# Substitutions in an antibody Fv against a DUF1918 domain-containing protein

Target sequence: MRATVGDRLVQHGRVVGQHDKVAEIVEVMGQEGNPPYRVRFEDGHEAVCSPGPDSEIRHKEMHTQL

Starting Fv: VH: QVQLQESGPGLVKPSETLSLTCTVSGGPVLSMLSSWGWIRQPPGKGLEWIGSIYYRGSTKYNPSLKSRVTISVDTSKNQFSLKMNSMTAADTAVYYCARKELQLIPNFNPPPGPGFAYWGQGTLVTVSS VL: QSALTQPPSVSGAPGQRVAISCTGSSASSGGLGSIHWYQQLPRTAPKLLIYGNNQRPSGVPDRFSGSQSGTSASLVITGLQPEDEADYFCQSFDSSLDAKVFGTGTKVTVL

Folding the sequences together gives this model.
Amino acid sequence: MRATVGDRLVQHGRVVGQHDKVAEIVEVMGQEGNPPYRVRFEDGHEAVCSPGPDSEIRHKEMHTQL
Amino acid sequence: QVQLQESGPGLVKPSETLSLTCTVSGGPVLSMLSSWGWIRQPPGKGLEWIGSIYYRGSTKYNPSLKSRVTISVDTSKNQFSLKMNSMTAADTAVYYCARKELQLIPNFNPPPGPGFAYWGQGTLVTVSS
Amino acid sequence: QSALTQPPSVSGAPGQRVAISCTGSSASSGGLGSIHWYQQLPRTAPKLLIYGNNQRPSGVPDRFSGSQSGTSASLVITGLQPEDEADYFCQSFDSSLDAKVFGTGTKVTVL
Repeated sequence: MRATVGDRLVQHGRVVGQHDKVAEIVEVMGQEGNPPYRVRFEDGHEAVCSPGPDSEIRHKEMHTQL
Repeated sequence: QVQLQESGPGLVKPSETLSLTCTVSGGPVLSMLSSWGWIRQPPGKGLEWIGSIYYRGSTKYNPSLKSRVTISVDTSKNQFSLKMNSMTAADTAVYYCARKELQLIPNFNPPPGPGFAYWGQGTLVTVSS
Repeated sequence: QSALTQPPSVSGAPGQRVAISCTGSSASSGGLGSIHWYQQLPRTAPKLLIYGNNQRPSGVPDRFSGSQSGTSASLVITGLQPEDEADYFCQSFDSSLDAKVFGTGTKVTVL
């Protein structure tokens, strides 16, 4: 698992009716983009996350026009 | 258990640089789950967050102060520091250091967010010629 | 400037209930983030009173409670006591500033 600051860490629901959970990666604490990550949730609080296999990285989309 | 103590000059001349140090006891300043902040309070007024420093040395600053603020860590002395350039009378305030404890999580069942749970006693810095 | 608005003062007699509002000034689509409350007794450092909207740290009496709904948060003190006379500040994260922000502060007076 490799990430950069600004990527999204996504945890998928494991049962019917569970929604995906998303946090922004605000710091990569491991080497070479590896966990752990400092993440920010939608309410602004932060935590240190060592994500499991149910998680994926969604890379930051480019929103700036050339 | 964790204790913080600010130290530094109480008087700074206009245009000069403020240097303050926070000494941490009862725990290491270099901790994956801790973040360290500086907050100030002009006499009789409210609180203003100046900035914070995190485990890998990354910093976040209040945008209104960012151009003149540096926060750093000295692990050998178990301290973190504030440097603020170009001081003016408007910067006269009590300066506090504080600690926020982050949580380690394996999944995204987000806990309630932490606050600044540990504070130094504060040090008054007066900017006067 | 602070982005969080609080009433400048509230007052109550001993034993009464007082409430302090904390309101975001932004019309942003996200509402308030997680809210923390600090008590500052005269000539002392702030003390964390409520975190994560409604959680009390160990040692904080249960007469202090917090809540949050939409763009507003509230700190409630029941059974008001003379030692509750202090300044109270809310604090949140402002995503548009990418910054921690404190409220304007509320002085609680015990009559």

The site on the DUF1918 domain-containing protein lay mostly on β-strands. Binder residues are marked HC (heavy chain) or LC (light chain), unmarked residues are the target's, and numbering is sequential along each chain. All structures and outcomes here were computed, with no experimental affinity data behind them.

In the starting model, CDR-H3 paired its backbone with Val48 and Ser50 and set HC Phe108 in a largely hydrophobic patch around Leu9, Val22 and Phe41. CDR-H1 and CDR-H2 met the target around Met29, with CDR-H2 also reaching Glu27 and Arg38. The light chain lay against Arg40, Asp43 and Gly44. Each mutant was compared with the parent, meaning the best design at that point.

## 1. HC Met32 to Arg, HC Gly113 to Leu

The form with HC Met32 to Arg and HC Gly113 to Leu was predicted to grip the target less tightly. HC Met32 in CDR-H1 had rested against Met29 and Val48, while HC Gly113 in CDR-H3 had grazed His45. The mutant could not be placed reliably. A charge beside hydrophobic residues may have been costly, as may the leucine's bulk, and neither was kept.

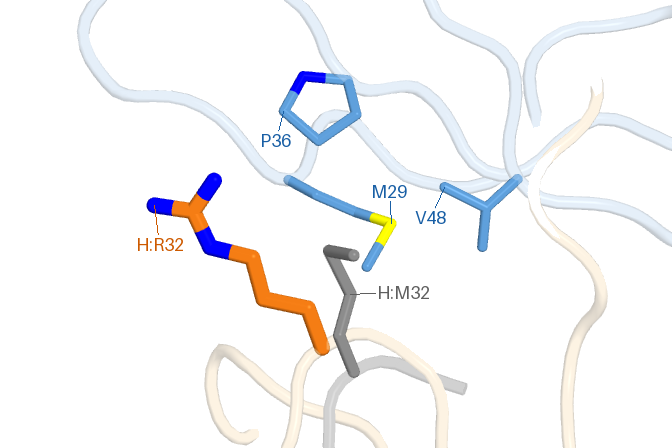
HC Met32 to Arg near Met29, Pro36 and Val48, with the old side chain gray, the new one orange and target residues blue. Only one of the repeated predictions is pictured each time, with dashes for its possible hydrogen bonds; only those that persist from model to model count as bonds in the text.

## 2. HC Tyr54 to Asp, LC Phe93 to Leu

Under HC Tyr54 to Asp and LC Phe93 to Leu, predicted affinity went down, and the parent stayed. HC Tyr54 in CDR-H2 had lain against Arg38, and LC Phe93 in CDR-L3 against Arg40 and Gly44. Aromatic rings offer arginine a broad surface, so their removal plausibly hurt, but the model was too uncertain to show new contacts.

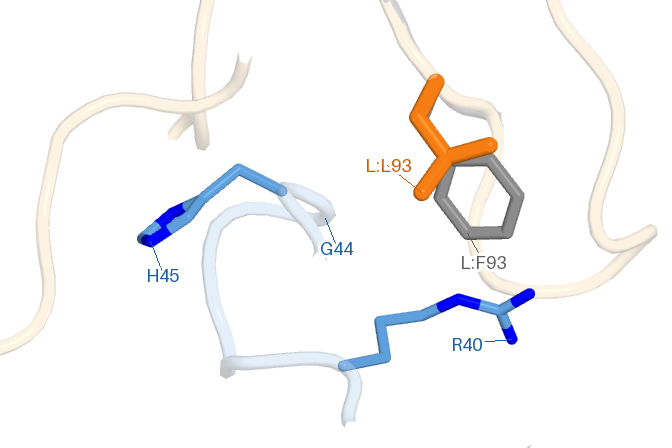
LC Phe93 to Leu, laid onto the parent's pose, near Arg40, Gly44 and His45.

## 3. HC Leu104 to Met, LC Phe93 to Trp

When HC Leu104 to Met and LC Phe93 to Trp were made, computed binding stayed about level. HC Met104 in CDR-H3 leaned on Val48 as the leucine had. LC Trp93 still covered Arg40 and Gly44 and also reached Asp43, while HC Met32 picked up Pro36. Both substitutions preserved the local chemistry, and neither was carried forward from this mutant.

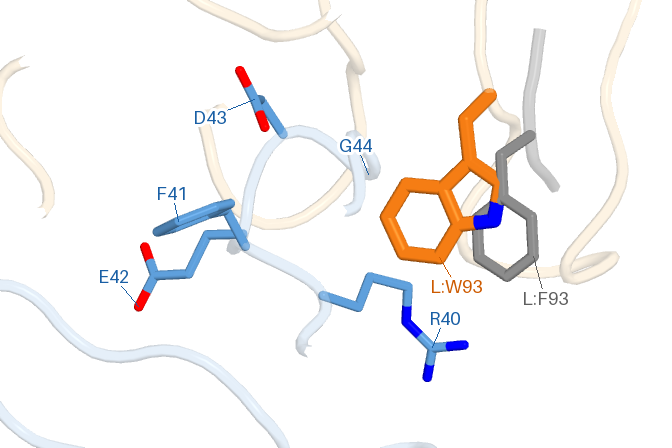
LC Phe93 to Trp beside the target stretch from Arg40 to Gly44.

## 4. HC Pro111 to Thr

Once HC Pro111 to Thr was made, the binder was expected to grip about as tightly as the parent, which was retained. This CDR-H3 position hydrogen-bonded to His45 through its backbone both before and after, which may explain why the side chain mattered little.

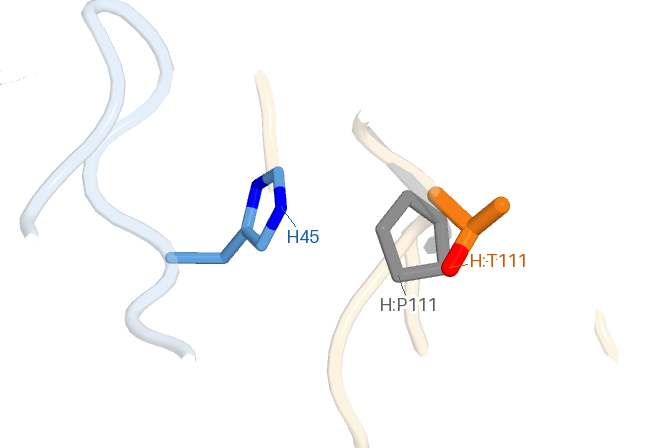
HC Pro111 to Thr beside His45.

## 5. HC Lys60 to Glu, LC Phe93 to Trp

With HC Lys60 to Glu and LC Phe93 to Trp, the complex was predicted to be more stable. HC Lys60 in CDR-H2 had only brushed Arg40, a like charge. Glutamate formed salt bridges with Arg38 and Arg40, despite sitting near Glu46. LC Trp93 kept the contacts with Arg40 and Gly44.

Glu46 gained a hydrogen bond from HC Tyr54 and a salt bridge from LC Lys100, which also came close to Arg40. LC Asp98 lost its bridge to Arg40, HC Met32 left Val48, and HC Pro111 lost its bond to His45. The charge reversal seemed the likelier cause, since the tryptophan had appeared in a neutral mutant, but it was not tested alone. This mutant became the parent.

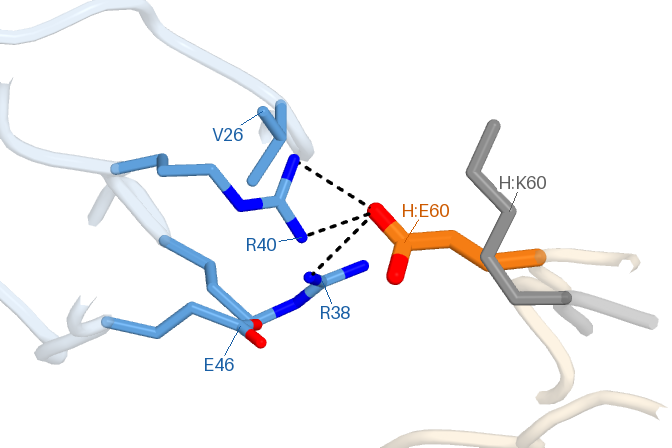
HC Lys60 to Glu near Val26, Arg38, Arg40 and Glu46.

## 6. HC Phe108 to Met, LC Gly31 to Ala

The form with HC Phe108 to Met and LC Gly31 to Ala was modelled as gripping about as tightly as the parent. Methionine covered the same patch and kept the backbone hydrogen bond to Gln11, suggesting that a ring was unnecessary there. LC position 31 in CDR-L1 had no consistent target contact with either residue. LC Ser34 traded packing against Asp43 for another hydrogen bond to it. The parent was unchanged.

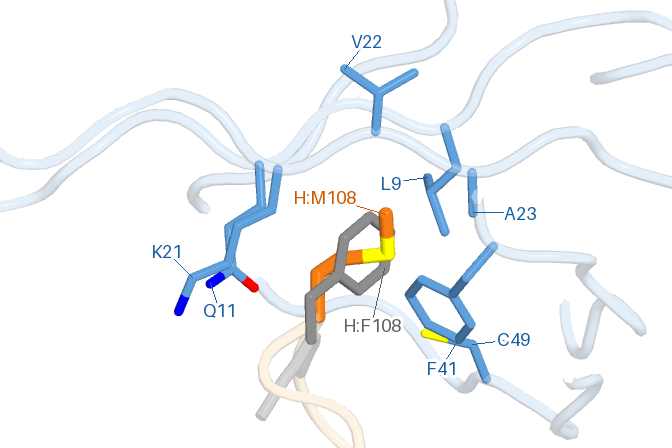
HC Phe108 to Met among Leu9, Gln11, Lys21, Val22, Ala23 and Phe41.

## 7. HC Arg56 to Thr, LC Ser34 to Asn

Under HC Arg56 to Thr and LC Ser34 to Asn, predicted affinity went up. In the parent, HC Arg56 in CDR-H2 had merely skimmed Met29. The shorter threonine hydrogen-bonded to Glu27 and nestled against both Glu27 and Met29, its hydroxyl and methyl apparently suiting this mixed surface. LC Asn34 in CDR-L1 gave up a backbone hydrogen bond to Asp43 but lay against His45 as well as Asp43.

Arg38 gained a hydrogen bond with HC Tyr54 while losing HC Glu60 and HC Leu102, and HC Met32 left Met29. Both substitutions were carried forward, their separate effects unknown.

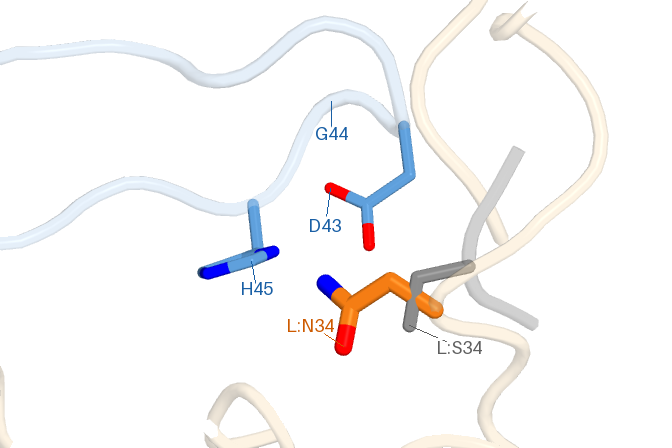
LC Ser34 to Asn beside Asp43, Gly44 and His45.

## 8. HC Phe108 to Leu

When HC Phe108 to Leu was made, computed binding rose. Leucine kept the ring's contacts with Leu9, Gln11, Lys21, Val22, Ala23 and Phe41, preserved the backbone bond to Gln11 and added Val10. HC Ile105 regained a backbone hydrogen bond with Ser50, and HC Asn109 settled against Lys21. The smaller, branched side chain probably let the loop seat more closely. Leucine entered the parent.

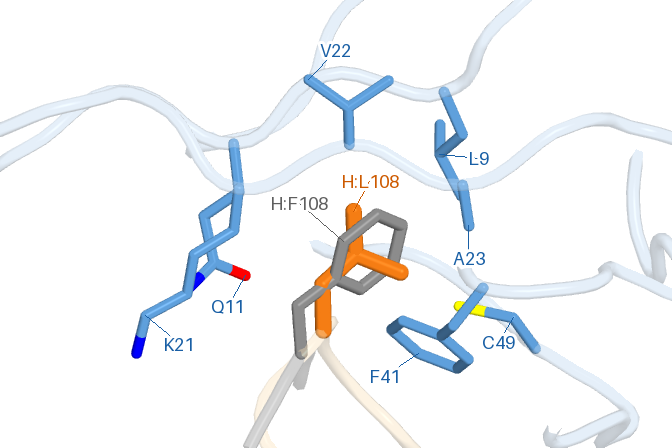
HC Phe108 to Leu among Leu9, Gln11, Lys21, Val22, Ala23 and Phe41.

## 9. HC Leu108 to Phe, LC Lys100 to Arg

Once HC Leu108 to Phe and LC Lys100 to Arg were made, the binder was expected to grip more loosely than the parent. The contacts just gained with Val10, Ser50 and Lys21 disappeared. LC Arg100 in CDR-L3 behaved like the lysine, bridging to Glu46 while close to Arg40. Given mutant 8, the returning ring was the likely cause. Both substitutions were dropped.

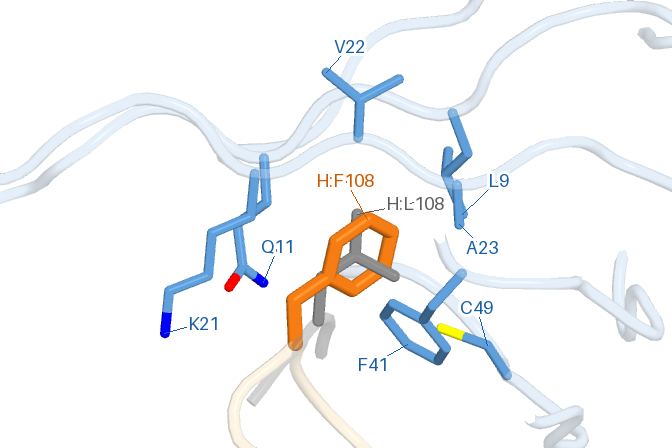
HC Leu108 to Phe among Leu9, Gln11, Lys21, Val22, Ala23 and Phe41.

## 10. HC Pro110 to Thr, HC Pro112 to Leu

With HC Pro110 to Thr and HC Pro112 to Leu in CDR-H3, the complex was predicted to be about as stable as before. HC Thr110 replaced packing against Phe41 and His45 with a backbone hydrogen bond to His45, while HC position 112 still only grazed that histidine. HC Asn109 gained a bond to Gln11 but lost its packing against Lys21, HC Gln103 lost a bond to His45, and HC Leu108 left Val10. Gains and losses may have cancelled, and the parent stayed.

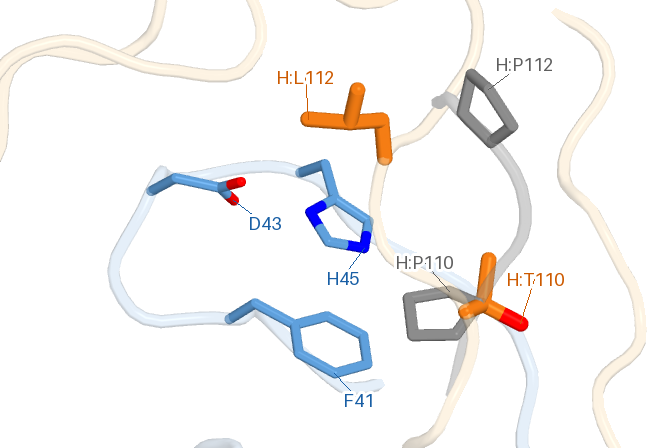
HC Pro110 to Thr and HC Pro112 to Leu near Phe41, Asp43 and His45.

## 11. HC Asn109 to Leu, HC Gly113 to Glu

The form with HC Asn109 to Leu and HC Gly113 to Glu was predicted to grip far less tightly and was discarded. HC Leu109 still touched Lys21 but could not supply the asparagine's hydrogen bond. HC Glu113 pressed against His45 and bonded to the backbone of Glu46, bringing two acidic side chains together. HC Gln103 also lost its bond to His45. Charge repulsion, the missing bond to Lys21, or both could have been responsible.

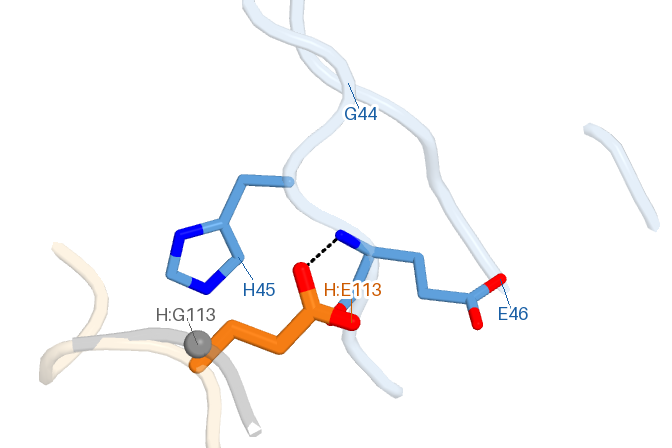
HC Gly113 to Glu beside Gly44, His45 and Glu46.

## 12. HC Leu33 to Trp, HC Asn109 to Gly

Under HC Leu33 to Trp and HC Asn109 to Gly, predicted affinity fell steeply, and no dependable binding geometry emerged. HC Leu33 in CDR-H1 had sat on Val48, where tryptophan may have been too large. Glycine removed the side chain that had engaged Lys21 and may have loosened CDR-H3. Neither was kept.

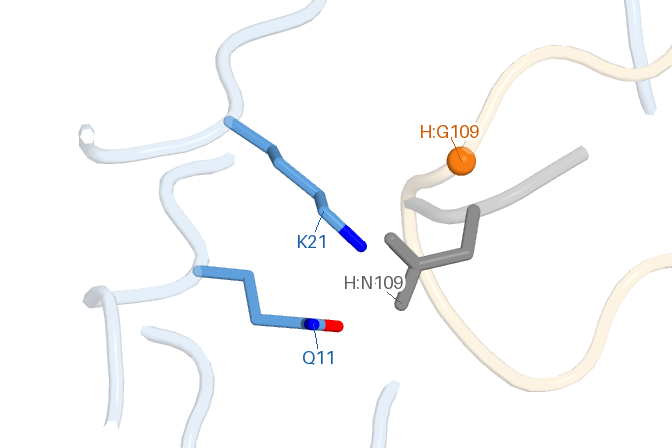
HC Asn109 to Gly near Gln11 and Lys21.

## 13. HC Tyr55 to Ser, HC Leu102 to Phe

When HC Tyr55 to Ser and HC Leu102 to Phe were made, computed binding went down. HC Tyr55 in CDR-H2 had covered Met29, whereas serine scarcely reached it or Glu27. In CDR-H3, HC Phe102 added Arg38 and Ala47 to the leucine's contacts with Glu46 and Val48. However, HC Tyr54 lost its hydrogen bonds to Arg38 and Glu46, perhaps crowded by the new ring. New bonds from HC Thr56 and HC Ser58 to Glu27 evidently did not compensate, and the parent stood.

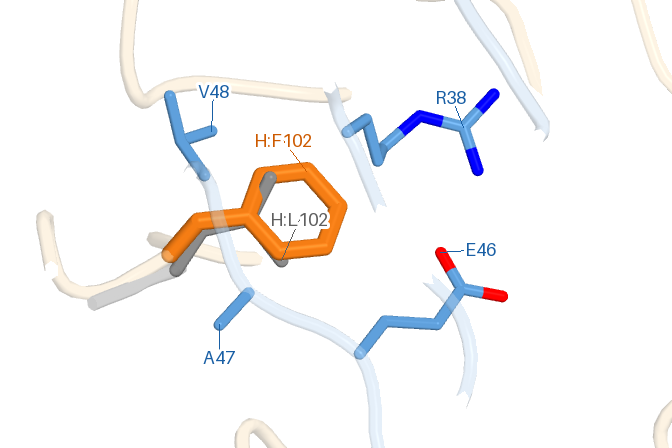
HC Leu102 to Phe near Arg38, Glu46, Ala47 and Val48.

## 14. LC Asp98 to Ser

Once LC Asp98 to Ser was made, the binder was expected to hold on about as tightly as the parent. This CDR-L3 aspartate had lost its salt bridge to Arg40 in mutant 5, and neither it nor serine now made a lasting target contact. The aspartate stayed.

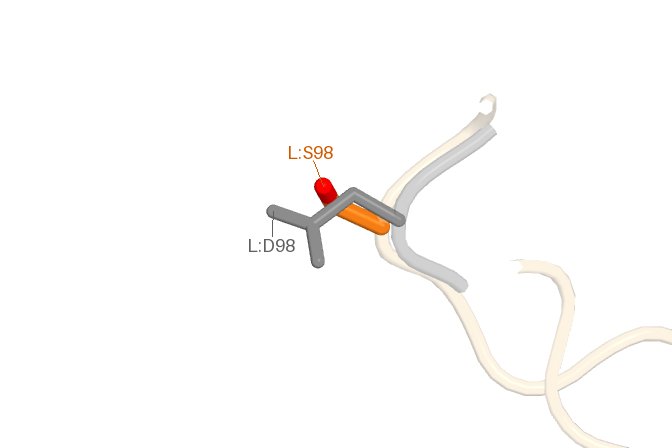
LC Asp98 to Ser, with no target residue near enough to be drawn.

## 15. HC Leu33 to Tyr, HC Leu102 to Ala

With HC Leu33 to Tyr and HC Leu102 to Ala, the complex was predicted to be much less stable. HC Tyr33 reached Met29 as well as Val48, but HC Ala102 lost both Glu46 and Val48. HC Tyr54 lost its bond to Arg38 and its packing against Glu46, and HC Thr56 left Met29, though HC Ser58 bonded to Arg38. The alanine may have left a gap, and the tyrosine may have displaced CDR-H2. Both were dropped.

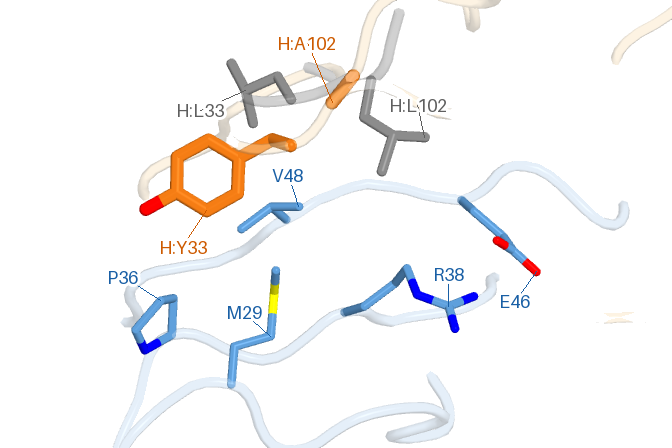
HC Leu33 to Tyr and HC Leu102 to Ala near Met29, Pro36, Arg38, Glu46 and Val48.

## 16. HC Pro112 to Thr

The HC Pro112 to Thr form was modelled as gripping less tightly, so proline stayed. Both residues only brushed His45, but HC Gln103 and HC Pro110 lost contacts with that histidine, and HC Asn109 lost packing against Lys21. Threonine may have altered the loop's shape. The contacts did not fully explain the result, since mutant 10 had replaced this proline and suffered similar losses without a net cost.

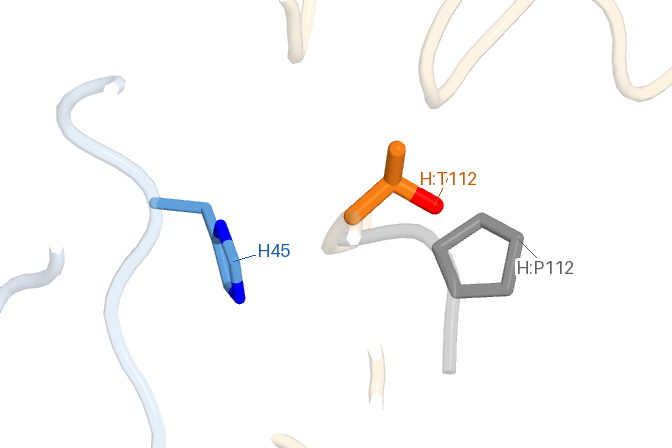
HC Pro112 to Thr beside His45.

## 17. HC Gly113 to Ala

Under HC Gly113 to Ala, predicted affinity held about steady. The added methyl rested on His45, which glycine had hardly reached. There appeared to be room for a small side chain, but the contact brought no clear benefit and alanine was not adopted.

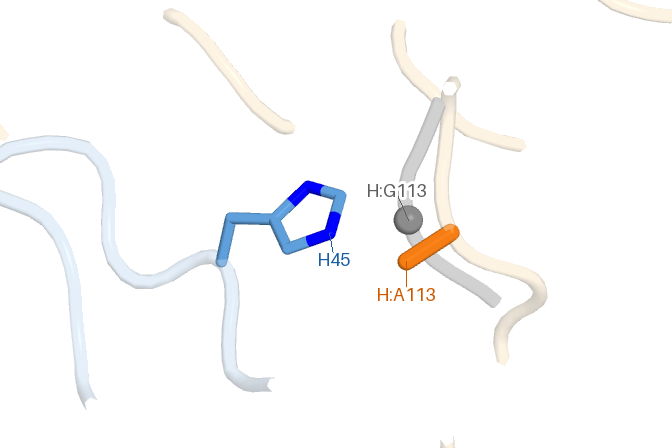
HC Gly113 to Ala beside His45.

## 18. HC Pro106 to Thr, HC Gly113 to Thr

When HC Pro106 to Thr and HC Gly113 to Thr were made in CDR-H3, computed binding went up, and both were kept. HC Thr106 preserved the proline's backbone hydrogen bond with Gly52, and HC Thr113 lightly touched Glu46 as well as His45. HC Gln103 lost its bond to His45, and HC Leu108 left Ala23. These contacts did not explain the gain, and neither substitution was tested alone.

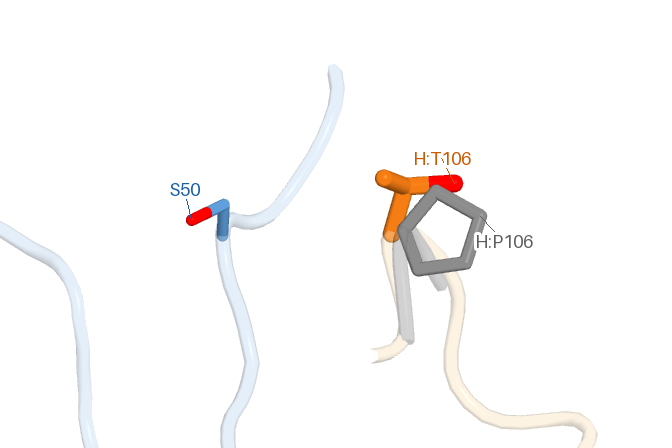
HC Pro106 to Thr near Ser50.

## The best design and what the target wanted

Mutant 18 was the best overall, predicted to bind far better than the starting Fv, with a confidently modelled interface. It carried HC Arg56 to Thr, HC Lys60 to Glu, HC Pro106 to Thr, HC Phe108 to Leu, HC Gly113 to Thr, LC Ser34 to Asn and LC Phe93 to Trp.

Final Fv: VH: QVQLQESGPGLVKPSETLSLTCTVSGGPVLSMLSSWGWIRQPPGKGLEWIGSIYYTGSTEYNPSLKSRVTISVDTSKNQFSLKMNSMTAADTAVYYCARKELQLITNLNPPPTPGFAYWGQGTLVTVSS VL: QSALTQPPSVSGAPGQRVAISCTGSSASSGGLGNIHWYQQLPRTAPKLLIYGNNQRPSGVPDRFSGSQSGTSASLVITGLQPEDEADYFCQSWDSSLDAKVFGTGTKVTVL

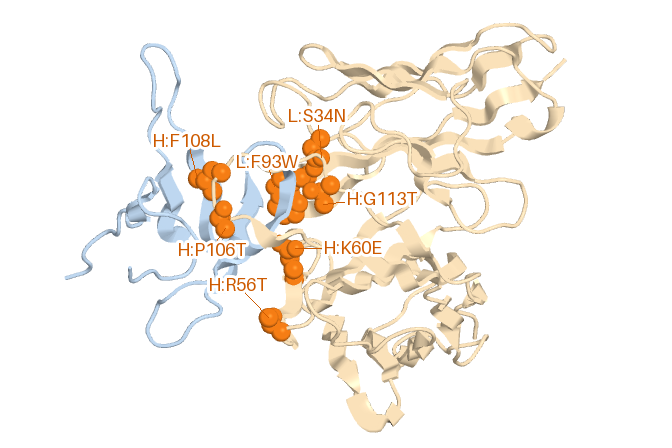
The final complex, with the target pale blue, the binder pale orange and side chains that differ from the start as orange spheres.

The predictions favored a CDR-H3 that paired its backbone with Val48, Ser50 and Gly52 through HC positions 103, 105 and 106. Hydrophobic side chains surrounded that pairing, with HC Leu33, HC Leu102 and HC Leu104 on Val48, and HC Ile105 on Phe41. In the Leu9 patch, leucine was preferred to phenylalanine at HC position 108, the only gain traced to a single substitution.

Around this core, the favored designs matched the target's polar groups. HC Glu60 and LC Trp93 met Arg40, HC Tyr54 bonded to Arg38 and Glu46, and both HC Lys100 and LC Lys100 bridged to Glu46. Small polar residues suited the edges, with HC Thr56 at Glu27, HC Asn109 at Lys21 and LC Asn34 at Asp43 and His45, while HC Tyr55 covered Met29.

The predictions disfavored threonine at HC position 112. On the less certain evidence of paired substitutions, they also argued against large aromatics at HC position 33, shrinking or enlarging HC Leu102, replacing HC Asn109, and stripping the rings from HC Tyr54, HC Tyr55 or LC position 93. The same caution applied to arginine at HC position 32 and to leucine or glutamate at HC position 113, where small, uncharged side chains were tolerated.